# A minibinder on the surface of dephospho-CoA kinase

The surface covered by this binder was a patchwork of helix, strand and loop on the GTP-dependent dephospho-CoA kinase of Halobacterium salinarum. The binder had 63 residues and three helices, and a script made each candidate by editing the best design so far. All structures and binding effects here were computed, and only experiments could confirm them.

Target sequence: MSETDAAATLPADARDAFKSPIGPVYTDAAALLADATPPIIAVGDVVTYHLVDAGQTPAVAVVDGRTERDAVRPAVRDAIPEPDLTVASEPGTVSVSLVRALVDAIADADATVVSVDGEEDLAVVPAVLAAPADATVVYGQPGEGMVRVPVTDAGRAEMRERADRLETTAAFWRLVD

Starting binder: MKLLNYKEMKQFFYMYYDEMDDEMFEELEKEMLNFKDLEIEFEAIKEFIERRIEEFREERRRR

The target's side of the site included T27, D28 and A29, the helical residues V46 and H50, and a glycine-rich stretch of strand and loop from G140 to M146. A highly charged loop, running from D64 to R73, completed it.

## Helix 1 and its surroundings

The starting design could not be placed on the target with confidence, so none of its residues had dependable contacts. The first candidate, M15T+E29Q+F42Y, changed one residue in each helix. It ranked worse and was no easier to place, leaving no contacts to explain the drop.

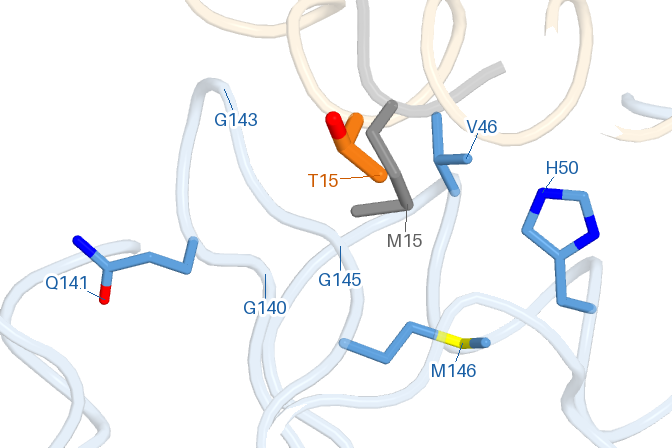
M15T, with the old side chain in gray, the new one in orange and target residues, including V46, H50 and M146, in blue. The close-ups each come from a single predicted structure, whose polar contacts are dashed; the text follows the consensus of the predictions, so the two can differ.

Y14N+M15W+Y17M removed two tyrosines from helix 1 and put a bulky tryptophan between their positions. Computed binding went down. The binder still had no settled position, and the effects of the three edits could not be separated.

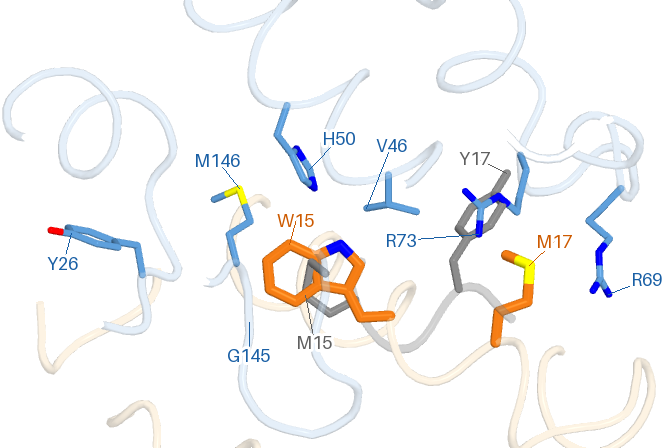
M15W and Y17M, with target residues including V46, H50, R69 and R73.

Q11V exchanged a polar glutamine in helix 1 for a small, branched hydrophobic residue. Predicted binding was essentially unchanged, and the edit was not kept. The model did now place the binder, with V11 against the target's T27, H50 and M146, but those contacts brought no better ranking.

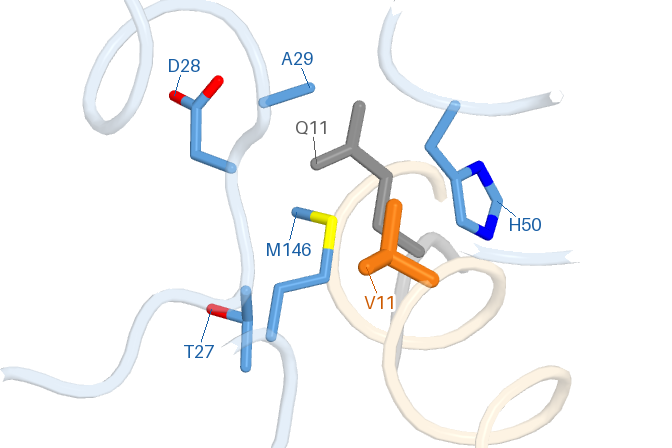
Q11V beside the target's T27, D28, A29, H50 and M146.

Y14L+M15T+Y17Q, again made on the starting design, put leucine at position 14 and polar side chains at 15 and 17. This candidate ranked worse. Its placement was uncertain, and so was the cause of the loss.

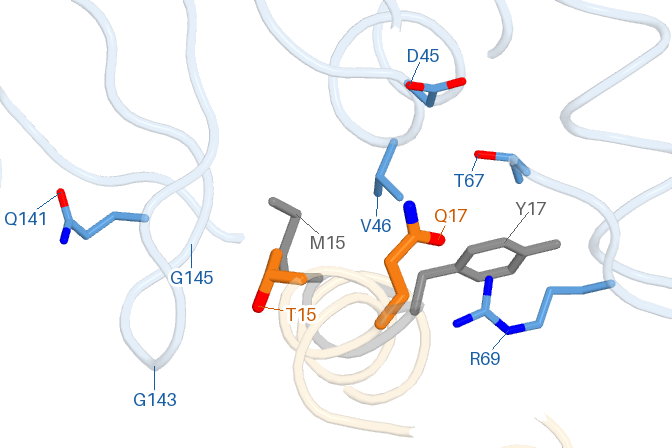
M15T and Y17Q, with target residues including V46, T67, R69 and G145.

K2Y+L4K+K46S altered the binder's opening loop and shortened a lysine in helix 3. Predicted binding was reduced, with no reliable interface to show why.

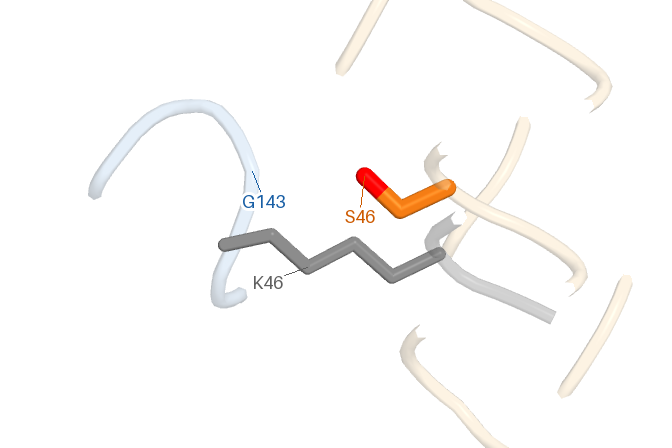
K46S and the target's G143.

M15F replaced a flexible methionine with a rigid aromatic ring, keeping the position hydrophobic. The ranking stayed about level, and the starting design remained the best design so far. The ring alone did not give the binder a definite seat.

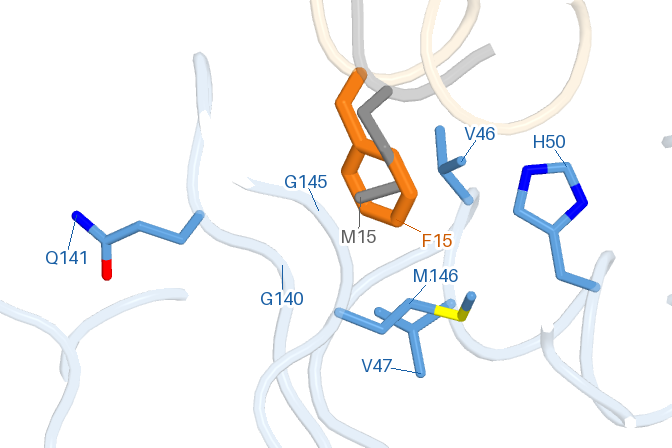
M15F among target residues including V46, V47, H50 and M146.

D18N+D21Q+F25E neutralized two acids around the end of helix 1 and added one in helix 2. Computed binding fell. The model remained unsure where the binder sat, so no particular charge could be blamed.

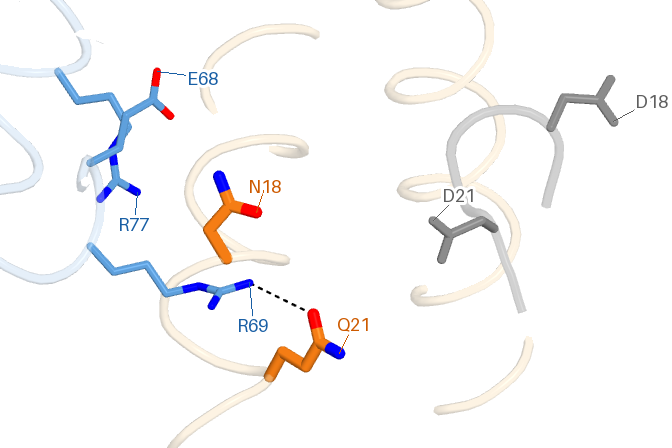
D18N and D21Q near the target's E68, R69 and R77, with the old binder laid onto the new pose.

Y14E+M15L+Y17A put an acid, a leucine and a small alanine into helix 1. It ranked far better, and all three edits were carried forward. The binder now had a defined position: E14 formed a hydrogen bond to the target's H50, L15 rested against G145 and M146, and A17 just grazed V46, T67 and R73. Removing two large rings may have let the helix approach closely enough for glutamate and leucine to find partners, though no single edit could claim the gain.

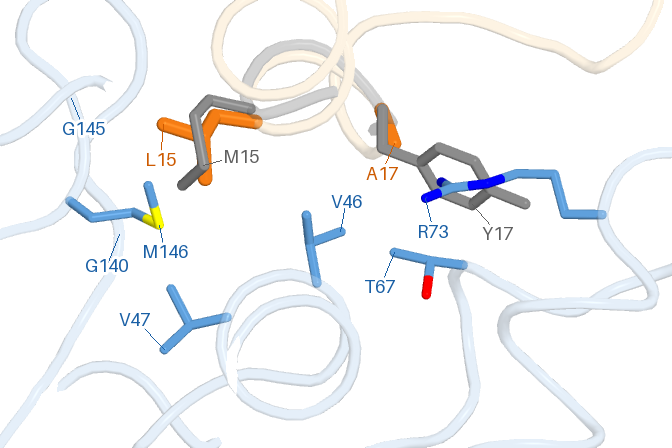
M15L and Y17A, with target residues including V46, T67, R73, G145 and M146.

## Around the target's G145, M146 and H50

L15Q put a polar amide where leucine had touched the target's G145 and M146. Predicted binding was sharply reduced, and the binder lost its clear placement. Since the two side chains are similar in size, polarity was the likely problem: burying an amide is costly unless it finds hydrogen-bond partners.

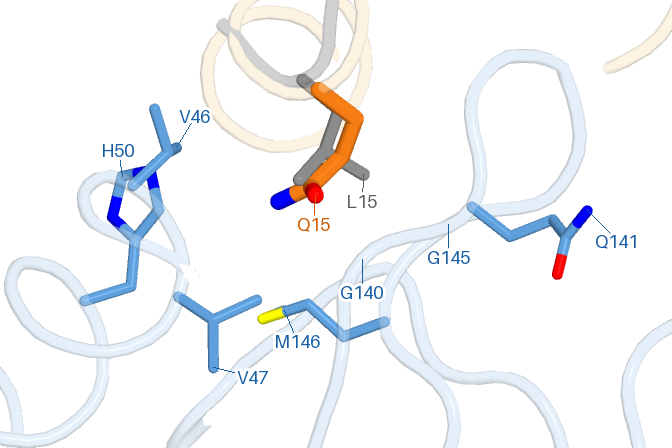
L15Q among target residues including V46, H50, G145 and M146.

L4I+Q11R+F25L changed three interface residues. L4 had lain against the target's T27 and F25 against R73, while Q11 had touched H50 and hydrogen-bonded to the backbone of A29. The candidate ranked far worse and could not be placed reliably. A long, charged arginine may have fitted poorly beside H50, but either of the other edits could have contributed.

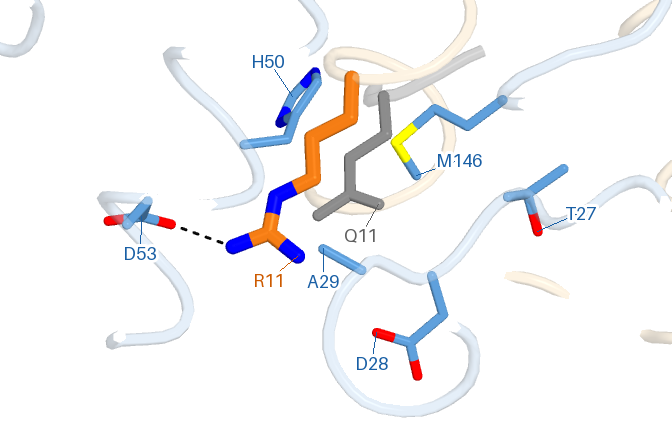
Q11R, with target residues including T27, A29, H50 and D53.

L15I swapped the leucine on the target's G145 and M146 for its isomer. Computed binding went down slightly, so leucine stayed. I15 kept those partners and also reached G140, Q141 and P142. Elsewhere, the binder's F12 and E14 gained packing, while Q11 lost its contact with the target's H50, D22 with V72, and F25 with R73. Branching nearer the backbone perhaps nudged the helix, trading one set of contacts for another.

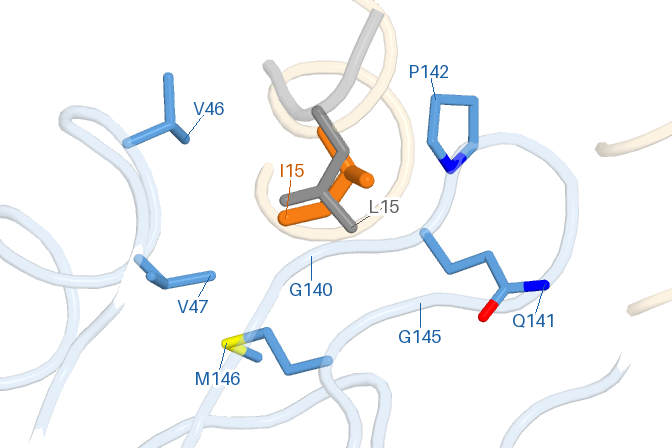
L15I beside target residues including G140, Q141, P142, G145 and M146.

## The flanking helices and the T27 edge

D22H+F25D+F42R replaced binder residues that had leaned on the target's V72, R73 and T27, respectively. Predicted binding dropped steeply, and no dependable placement remained. Exchanging two aromatic rings for charged groups may have cost packing at the interface or within the binder, although the edits were not tested separately.

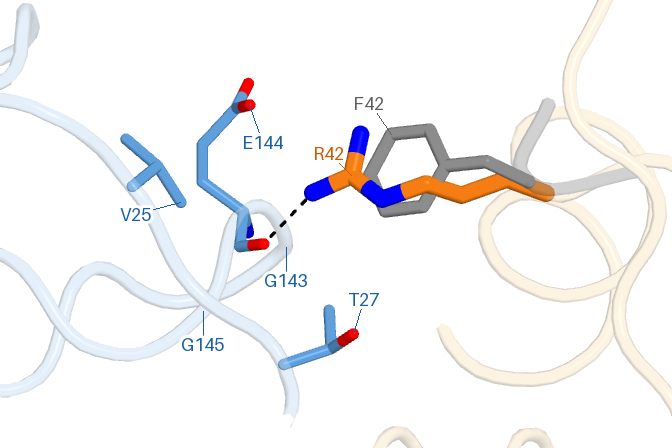
F42R, with the target's V25, T27, G143, E144 and G145.

K46Q removed the charge from a helix 3 residue that had hydrogen-bonded to the backbone of the target's G143. It ranked worse, even though glutamine kept that bond. The binder's Y16 lost its hold on P142 and G143, while A17 and D22 gained contacts around the target's R69. Lysine's positive charge may have suited a loop that also carried E144, but no salt bridge was seen to support that idea.

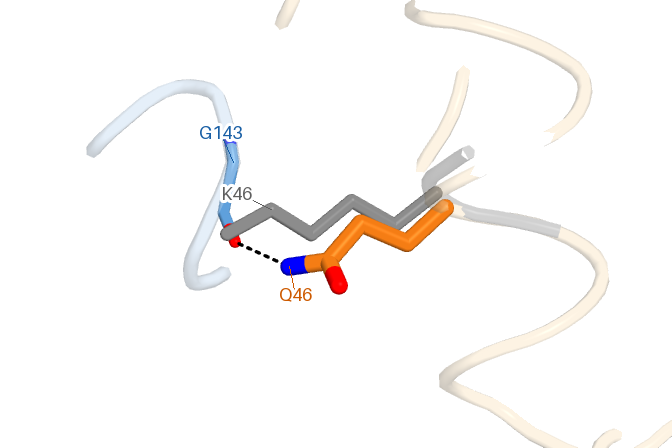
K46Q next to the target's G143.

Q11L replaced the glutamine that had touched the target's H50 and bonded to the backbone of A29. Computed binding went up by a large margin, making this the best design so far. L11 nestled against the target's T27, H50 and M146. The binder's E14 gained packing on V46 and F42 on E144, although L15 let go of M146, and Y16 of P142 and G143.

Covering this patch with a hydrophobic side chain was apparently worth more than the lost hydrogen bond. Valine had reached the same residues without benefit, so leucine's extra length, the remodelled helix 1, or both may have mattered.

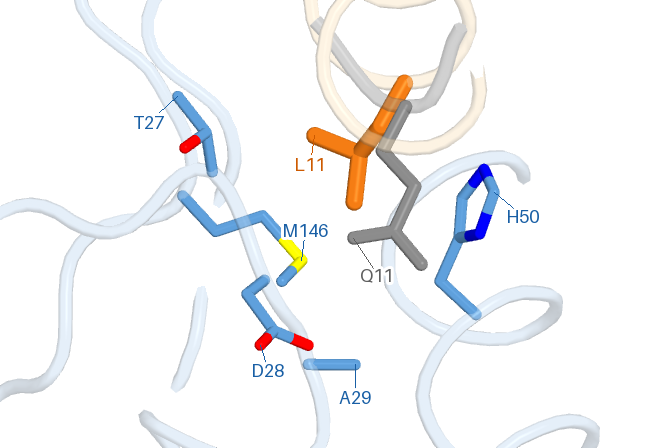
Q11L beside the target's T27, D28, A29, H50 and M146.

F42T shrank the helix 3 side chain that now lay against the target's E144. Predicted binding was reduced. T42 found no lasting partner and the binder shifted: among other changes, K46 lost its hydrogen bond to the target's G143, while Y16 regained one. The ring had probably braced helix 3 against this loop across a gap too wide for threonine.

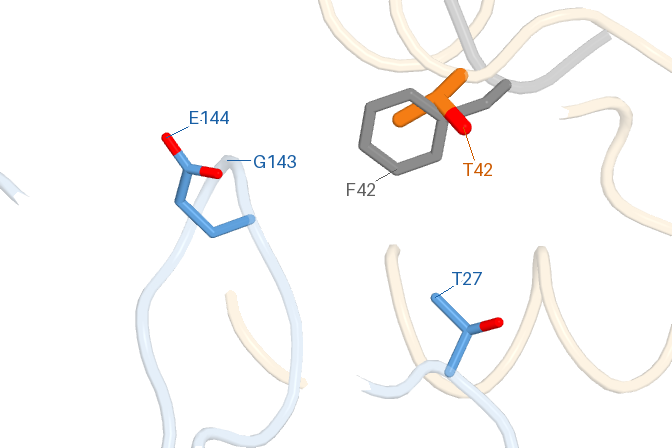
F42T, with the target's T27, G143 and E144.

## The binder's framework and the target's charged loop

M32L+L38E+F56L changed residues in helix 2, the following loop and helix 3, none of which had consistently touched the target. The candidate ranked slightly better, and all three edits were kept. The new side chains made no steady contact either, but the binder's E26 gained packing on the target's V72, and D22 lost its packing on D70. Those small changes did not clearly explain the gain.

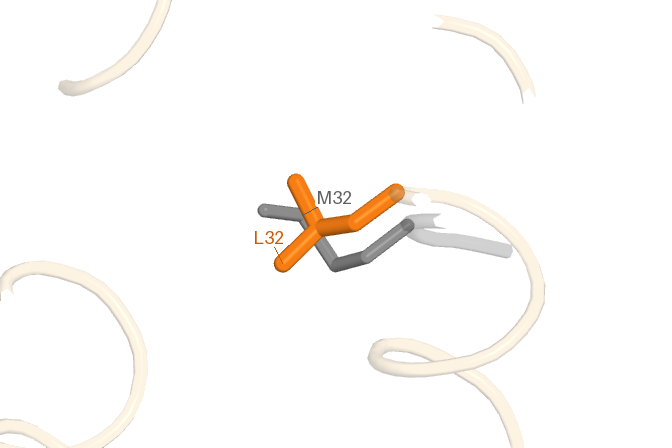
M32L, with no target residue close enough to be drawn.

In A17Y+E29Y+F42Q, the old alanine had brushed the target's T67, the glutamate had formed a salt bridge with R73, and the phenylalanine had rested on E144. Computed binding slipped slightly, and the edits were dropped. Y17 lay against the target's R66, V72 and R73 and hydrogen-bonded to R69, while Q42 bonded to the backbone of E144. Y29 had no steady partner, however, and the binder's K46 lost its bond to G143. The missing salt bridge and phenylalanine may have outweighed the new contacts.

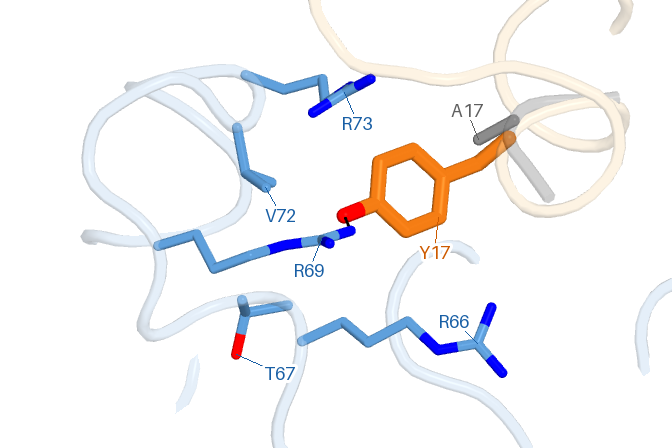
A17Y among the target's R66, T67, R69, V72 and R73.

## The interface as a whole

The best design overall carried Q11L+Y14E+M15L+Y17A+M32L+L38E+F56L. It ranked far better than the start, and its interface was predicted with confidence.

Final binder: MKLLNYKEMKLFFELYADEMDDEMFEELEKELLNFKDEEIEFEAIKEFIERRIEELREERRRR

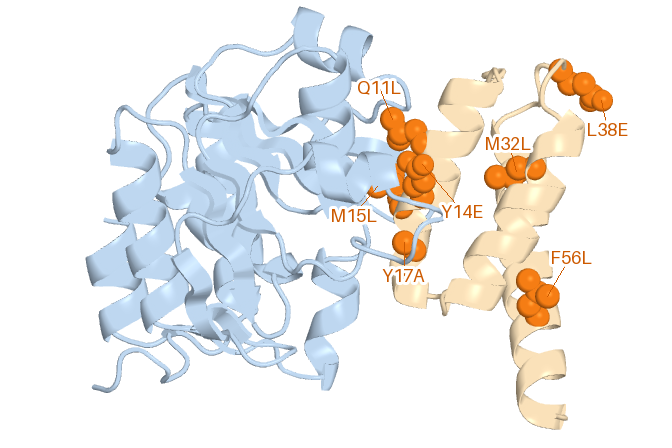
The final complex, with the target in pale blue, the binder in pale orange and side chains that differ from the start as orange spheres.

The predictions favored a binder anchored by helix 1, with leucine at position 11 against the target's T27, H50 and M146, and leucine at 15 against V46 and G145. Both choices had support from single edits. Glutamate at 14, which hydrogen-bonded to H50 and formed a salt bridge with R73, and alanine at 17 were favored as part of a combined change.

On helix 3, the predictions preferred phenylalanine at 42 against the target's E144 and lysine at 46 by the backbone of G143. Along the charged loop, the binder's D18 paired with R66, E29 paired with R73, and F25 lay against that same arginine. This suggested a role for acids and an aromatic ring there, though none was tested alone.

The clearest things to avoid, by these predictions, were a polar side chain at 15, a small one at 42 and loss of the positive charge at 46. Extra contacts at one position were also an unreliable guide: the candidates carrying I15 and Y17 each touched more of the target locally, gave up contacts elsewhere, and ranked slightly worse.